# An antibody Fv against an HTH arsR-type domain-containing protein

The target was a bacterial HTH arsR-type domain-containing protein: MATKAKSASPALTDLRALEQAAECLKTLAHPHRLRMVQMLLRGRYTVGELAEACGIASHMASEHLRLMQRCGFLTSEKDGRRAYYQVAEPHLADLMRCVEARFGG

The starting design, with its heavy chain (HC) and light chain (LC) each numbered sequentially, was: VH: EVQLQESGPSLVKPSQTLSLTCSVTGDSVTDDDYSWIRKFPGNKLEYMGYIDRRGNTYYHPSLKSRISITRDTSKNQYYLQLNSVTTEDTATYYCARFGLEYWGQGTSVTVSS VL: DIVLTQSPATLSVTPGDSVSLSCRASQSFDFGLHWYQQKSHESPRLLIKYATELVSGIPSRFSGSGSGTDFTLSINSVETEDFGMYFCQQSGEDYITFGGGTKLEIK

This is the structural model for those sequences.
């Protein structure tokens, strides 16, 4: 018979996992990164189009996108000579809905 | 291979405008963002600003009132103008492509009466 | 303002020694921390980008570590061509700053 029972039912997430979650949330803690996620959840955009929407240089947009890709929020693919990013974290839409509900109109 | 070369005066009088040229070869000044950086006596580096692919400029806040970065795409050059210089502007000036992997050799500028 | 404090200001070593150079930021910053070497009469040379990524063509005796606000450049077995100034640099959308530098010198 299997003898290892886990009778405790902790509702709380382990602090080490929360440390990792905090680092990922810091990745979203920038208005231009939030705007890019907002746009990428709604459509397909080049790095240049994302940069223009944020009023920043294309190289700066690439830096923001790289940060979000490294933490697993985005993936990228090449389509000919252009790179496109997509949302890779399925729960990112839920997070952005909360942000938009709190701070949107 | 991208190469950058600074040119301009080595001596400028206080209150005048410092004007420098960066000549770029191996890349077009419209294909990347291009920067000016300076190194003061005592080895302090200051990032002064850049001009992006579309011609928009971004400047260090402490210099914003007196700096201008422009370009001439037909000559593949970009320029630094620094108005109202003082002896505190004495430095070695570098042009660099934005990623800061490619730097010019630097040009020494002294601001002195 | 993000201030990068490098320590020590001067580090005197014998070739073959292994050394660590410190860079500490006054607060977190947007993109990454990068390391540069500048020898006498030369332009700065990028060694490490994003704290840990060794640039192509840079010897493997150089390495970077750290995160958040505390960063380290390590040189395993210093060679005579390694003497010079070392700078850290942080980047952000509106503001790029350099550390004050560490001079690596013989003896």
């Amino acid at each position: 018979m299997a003898t290892k029972a886990k009778s405790a039912s902790p509702a709380l997430t382990d602090l080490r996992a929360l440390e990792q979650a905090a680092e990922c949330l810091k990745t979203l803690a920038h208005p231009h990164r939030l705007r890019m996620v907002q746009m990428l959840l709604r459509g397909r955009y080049t790095v240049g189009e994302l940069a223009e929407a944020c009023g920043i240089a294309s190289h700066m947009a690439s830096e923001h996108l790289r940060l979000m890709q490294r933490c697993g929020f985005l993936t990228s693919e090449k389509d000919g000579r252009r790179a496109y990013y997509q949302v890779a974290e399925p729960h990112l839409a839920d997070l952005m809905r909360c942000v938009e509900a709190r701070f949107g109109g | 291979e991208v190469q950058l070369q600074e040119s301009g005066p080595s001596l400028v009088k206080p209150s005048q405008t410092l004007s420098l040229t960066c000549s770029v070869t191996g890349d077009s000044v419209t294909d990347d963002d291009y920067s000016w950086i300076r190194k003061f006596p005592g080895n302090k580096l200051e990032y002064m600003g850049y001009i992006d692919r579309r011609g928009n400029t971004y400047y260090h806040p402490s210099l914003k009132s007196r700096i201008s970065i422009t370009r001439d795409t037909s000559k593949n050059q970009y320029y630094l103008q620094l108005n109202s210089v003082t002896t505190e502007d004495t430095a070695t000036y570098y042009c660099a492509r934005f990623g800061l992997e490619y730097w010019g050799q630097g040009t020494s500028v002294t601001v002195s009466s | 303002d993000i201030v990068l404090t490098q320590s020590p200001a001067t580090l005197s070593v014998t070739p073959g020694d292994s050394v660590s150079l410190s860079c500490r930021a006054s607060q977190s910053f947007d993109f990454g921390l990068h390391w540069y070497q500048q020898k006498s009469h030369e332009s700065p040379r990028l060694l490490i980008k994003y704290a840990t990524e060794l640039v192509s063509g840079i010897p493997s005796r150089f390495s970077g570590s750290g995160s958040g606000t505390d960063f380290t450049l390590s040189i395993n077995s210093v060679e005579t061509e390694d003497f010079g100034m070392y700078f850290c640099q942080q980047s952000g959308e509106d503001y790029i700053t350099f550390g004050g530098g560490t001079k690596l010198e013989i003896k």

Every structure here, and every gain, loss or tie in binding, was a computational estimate rather than a measurement.

## The light-chain loops and CDR-H2

Let's begin with LC F31K and E93R. With these mutations, the target was predicted to be held more weakly. LC Phe31 had rested against the target's Met60, Glu63, His64 and Leu67, while LC Glu93 had hydrogen-bonded to target His32 and His64. The variant had no reliable pose. Positive charges may have suited this partly greasy, histidine-rich patch poorly, though neither mutation was tested alone.

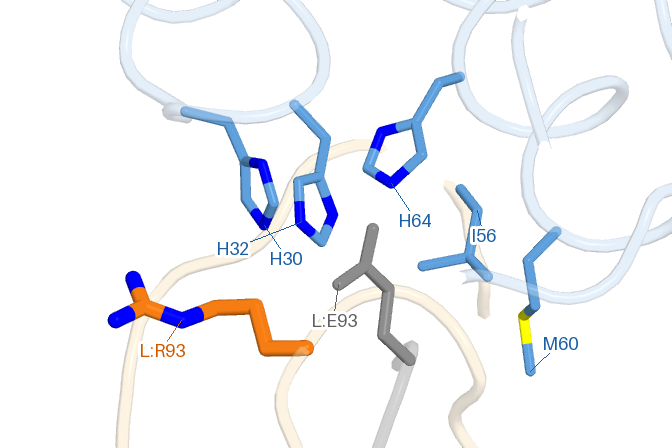
LC E93R, overlaid on the earlier pose, near target His32, Met60 and His64, with the old side chain gray, the new one orange and the target's residues blue. Here and below, any dashes link polar atoms that lie close in one sampled model; the discussion ignores those that don't recur across predictions.

Next came HC N56R, which seemed to help predicted binding. In CDR-H2, the asparagine had found no steady partner, whereas arginine hydrogen-bonded to the backbone of target Ile56. Its longer reach probably made the difference. This became the working design.

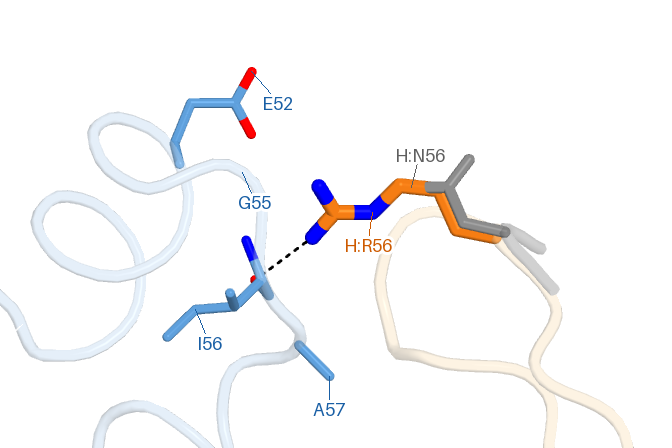
HC N56R beside target Glu52, Gly55 and Ile56.

With HC F98L and LC F31L, modelled engagement fell far below that of the working design. HC Phe98, in CDR-H3, had leaned on target His59, and LC Phe31 on the patch around target Met60. With both rings gone, no convincing pose emerged. Shrinking two contacts at once may have cost too much, but the blame could not be divided.

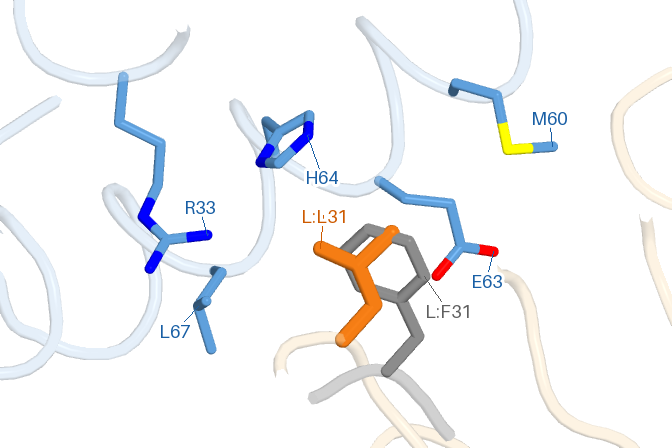
LC F31L near target Met60, Glu63, His64 and Leu67.

Carrying HC D52N, the binder was expected to attach far less firmly. HC Asp52 had simply sat against target Ala57, yet swapping it for a similarly sized amide left the model without a dependable pose. That modest contact did not explain so large a loss.

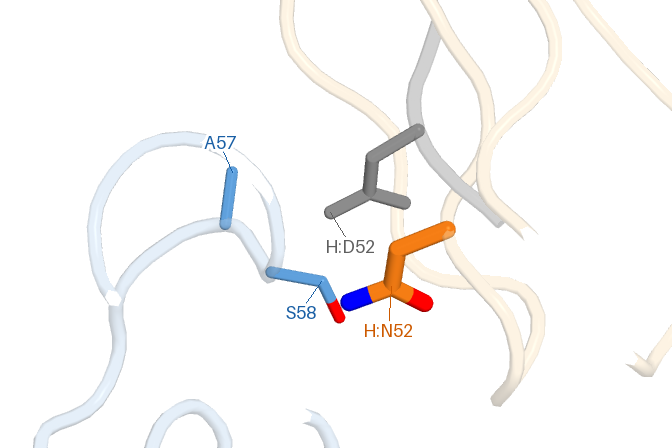
HC D52N next to target Ala57 and Ser58.

For the variant with HC R53E and LC G92D, computed affinity rose. HC Arg53 had only pressed against target Ser58; glutamate kept that contact and added a hydrogen bond, as a carboxylate readily does with a hydroxyl. LC position 92 just grazed target Met60 before and after. Elsewhere, HC Tyr50 and LC Ile96 settled onto Met60 and LC Asp30 paired with target Arg33, while LC Glu93 lost touch with target His30 and Met60. The new hydrogen bond was one plausible contributor, and both mutations were kept.

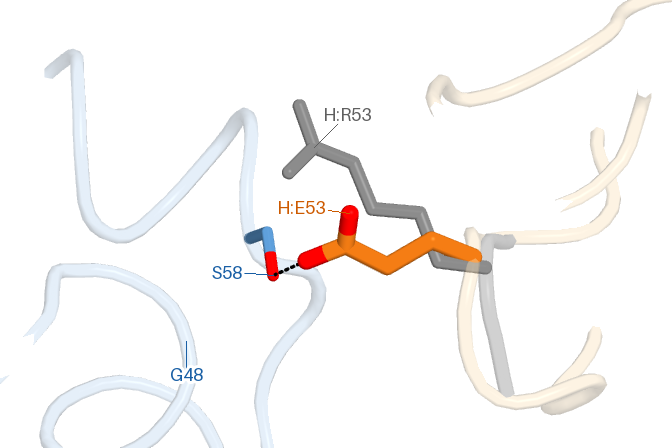
HC R53E with target Gly48 and Ser58.

## The heavy-chain loops and CDR-L1

The variant with HC Y58A, F98H and G99P was predicted to bind more tightly than the working design. HC position 58 had no steady contact either way. HC His98 lay against target His59 as phenylalanine had, and HC Pro99 gave up glycine's faint touch on that residue. So where did the gain come from? Perhaps proline stiffened CDR-H3, or perhaps shifts elsewhere mattered: HC Asp33 gained a hydrogen bond to the backbone of target Ser58, and HC Arg56 a salt bridge to target Glu52, although the LC Asp30 bridge disappeared. All three mutations went forward.

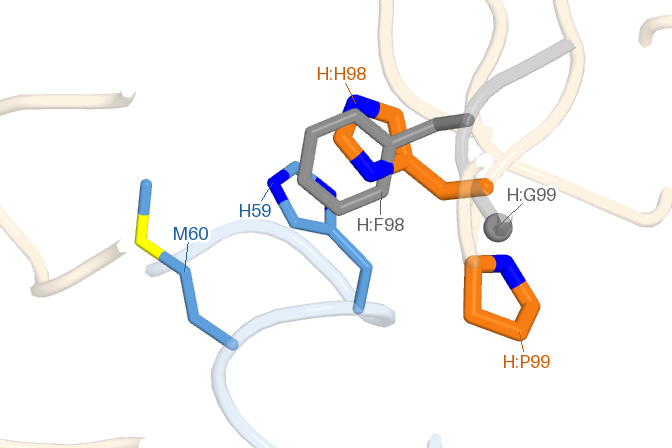
HC F98H and G99P near target His59 and Met60.

With HC R54K, HC R56S and LC D30Y, the predicted hold on the target weakened. HC Lys54 kept arginine's salt bridge to target Glu52 but not its packing, and HC Ser56 lost the contacts with target Glu52 and Ile56. LC Tyr30 made a backbone hydrogen bond to target Arg33, where aspartate had merely brushed target His30 and Leu67. Meanwhile HC Tyr50 left target Met60, and LC Lys49 drew near the like-charged target Arg66. Any of these shifts could have contributed, and the working design stood.

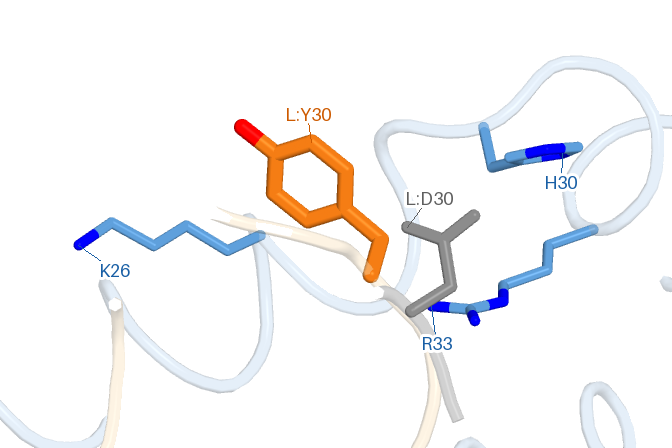
LC D30Y beside target Lys26, His30 and Arg33.

The combination of HC A58Y, HC H98D, LC F31N and LC Y95H seemed to hurt computed binding badly. Neither HC Ala58 nor LC Tyr95 had held a steady contact. The other two mutations, however, replaced the rings facing target His59 and the Met60 patch with small polar groups. That lost packing was a reasonable suspect, though no trustworthy pose remained to inspect.

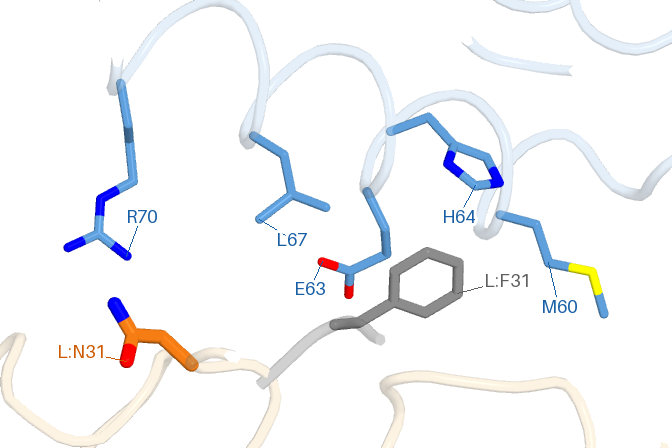
LC F31N, overlaid on the earlier pose, near target Met60, Glu63, His64 and Leu67.

HC D33G on its own reduced modelled engagement. In CDR-H1, the aspartate had packed against target Ser58 and His59, hydrogen-bonding to both backbones and to the histidine side chain. Glycine hardly reached His59, and a restored salt bridge from LC Asp30 to target Arg33 did not compensate. The position apparently needed a side chain able to engage that histidine.

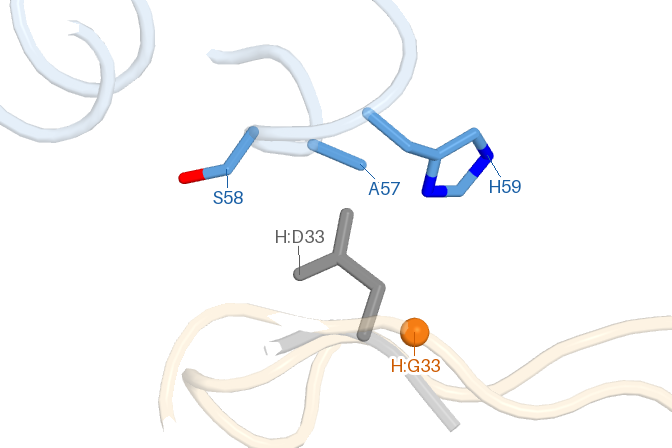
HC D33G next to target Ala57, Ser58 and His59.

Carrying HC D52T and R54K, the binder was expected to attach about as firmly as before, and the pair was not adopted. HC Thr52 sat against target Ala57 just as aspartate had, so a negative charge there seemed unnecessary, leaving the asparagine result unexplained. HC Lys54 only skimmed target Gly48 and Glu52, suggesting that arginine's salt bridge had been worth little.

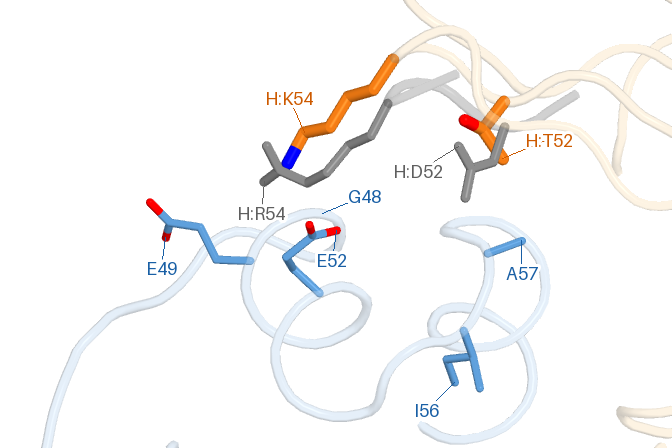
HC R54K and D52T near target Gly48, Glu52 and Ala57.

## Contacts from the target's Glu52 to its Arg70

For HC D31G and D33S together with LC F31L and T52S, predicted affinity increased. HC Gly31 gave up a salt bridge to target Arg81. HC Ser33 lost aspartate's backbone bonds but still hydrogen-bonded to and packed on target His59. LC Leu31 kept target Met60, Glu63 and His64 while releasing Leu67, and LC Ser52, in CDR-L2, bonded to target Arg70, which threonine had not.

Nearby, the backbones of LC Asp30 and Gly32 gained hydrogen bonds to target Arg33 and Glu63, respectively, while LC Tyr50 lost its bond to Glu63. Smaller side chains may have let CDR-L1 seat more closely. Notice that F31L had also appeared in a much poorer variant, so its setting evidently mattered. All four mutations joined the working design.

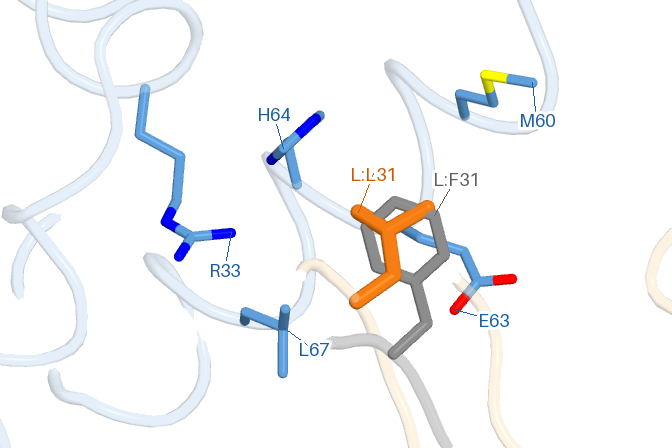
LC F31L among target Arg33, Met60, Glu63, His64 and Leu67.

The variant with HC R56D and H98D was predicted to bind less tightly. HC Asp56 lost the salt bridge to target Glu52, and HC Arg54 lost its own too. HC Asp98 still touched target His59. An acid near Glu52 may have been repelled, or aspartate may have been a poor substitute for a ring; the variant could not separate the two.

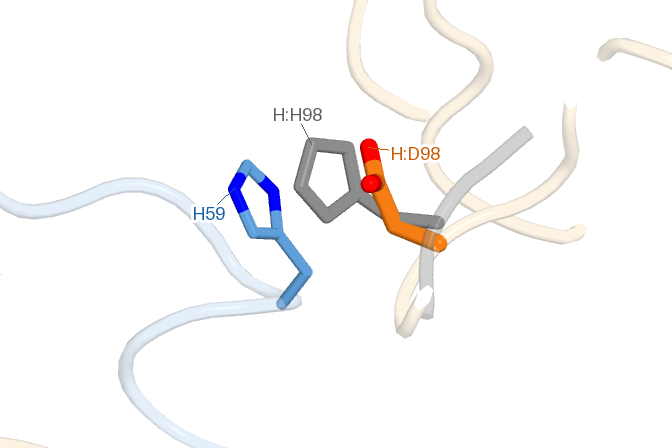
HC H98D beside target His59.

With HC R54N and R56S, the target was predicted to be held about equally well. Both arginines had formed salt bridges with target Glu52, and neither replacement made a steady contact. By this stage those bridges looked dispensable, perhaps because water competed for them. The working design nevertheless kept its arginines.

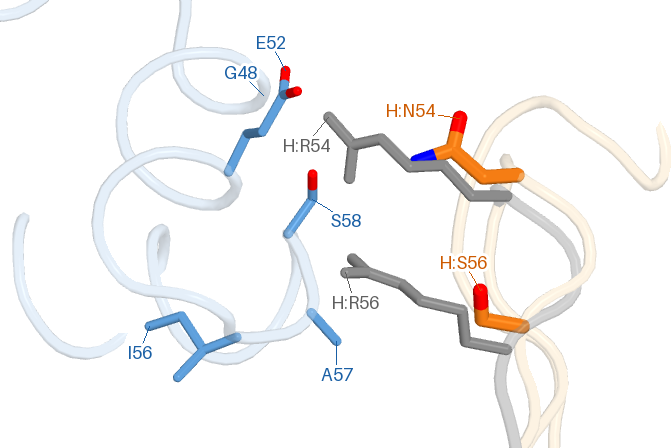
HC R54N and R56S near target Glu52, Ile56 and Ala57.

LC S52A seemed neutral for computed binding. Removing the hydroxyl reduced a hydrogen bond with target Arg70 to a glancing contact, so that bond probably contributed little. Serine stayed.

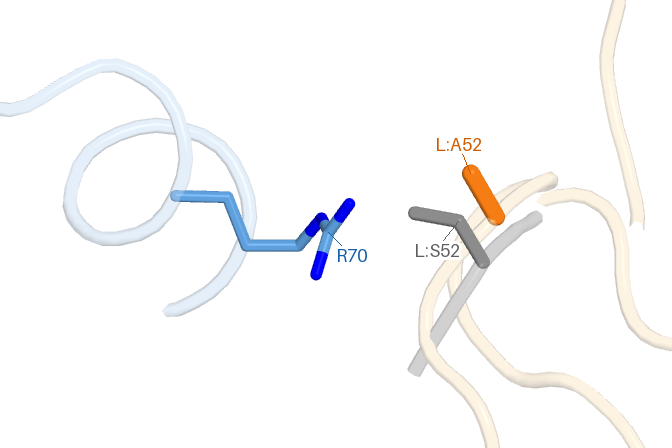
LC S52A next to target Arg70.

With HC S33D, LC L31F and LC S52T, three reversals of earlier mutations, modelled engagement dropped. HC Asp33 regained its backbone bonds to target Ser58 and His59. LC Phe31 recovered target Leu67 but lost Met60, and LC Thr52 let go of target Arg70. Both CDR-L1 backbone bonds, to target Arg33 and Glu63, also vanished. That fitted the idea that the loop's seating mattered more than extra bonds from HC position 33, without singling out one mutation.

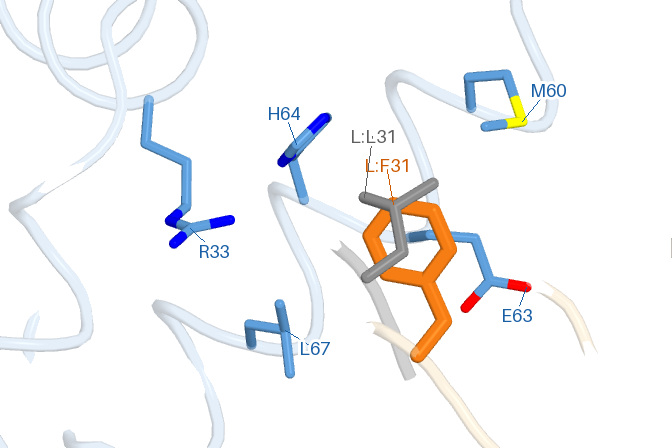
LC L31F among target Arg33, Met60, Glu63, His64 and Leu67.

## The whole interface

The best design overall carried HC D31G, D33S, R53E, N56R, Y58A, F98H and G99P, plus LC F31L, T52S and G92D. It was predicted to bind far better than the start, with a confidently modelled interface.

Its sequence was: VH: EVQLQESGPSLVKPSQTLSLTCSVTGDSVTGDSYSWIRKFPGNKLEYMGYIDERGRTAYHPSLKSRISITRDTSKNQYYLQLNSVTTEDTATYYCARHPLEYWGQGTSVTVSS VL: DIVLTQSPATLSVTPGDSVSLSCRASQSFDLGLHWYQQKSHESPRLLIKYASELVSGIPSRFSGSGSGTDFTLSINSVETEDFGMYFCQQSDEDYITFGGGTKLEIK

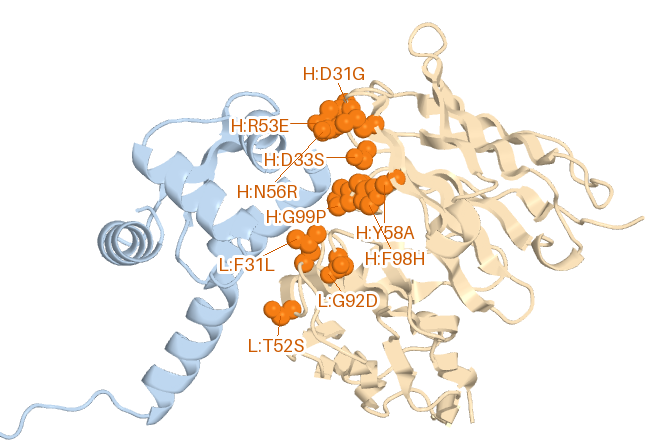
The final complex, with the target pale blue, the binder pale orange and side chains that differ from the start as orange spheres.

So what did this target want? The predictions favored a binder centered on its helix from Ser58 to Arg70. Target His59 was best met by a small hydrogen-bonding side chain at HC 33 and a ring at HC 98, with HC Tyr50 packing alongside and HC Glu53 bonding to target Ser58. The target's Met60 patch favored a hydrophobic residue at LC 31, with leucine accompanying the backbone bonds from CDR-L1.

Around that core, the favored design kept LC Glu93 at target His32 and His64, LC His34 and Ser91 at target Glu63, and LC Tyr50 and Glu53 at target Arg66 and Arg70, though none was varied alone. The salt bridges to target Glu52 and the hydrogen bond from LC Ser52 appeared optional.

The predictions argued against glycine at HC 33 and asparagine at HC 52. More tentatively, since these came only in combinations, they disfavored polar or charged residues at LC 31, arginine at LC 93, aspartate at HC 56, and aspartate or leucine at HC 98.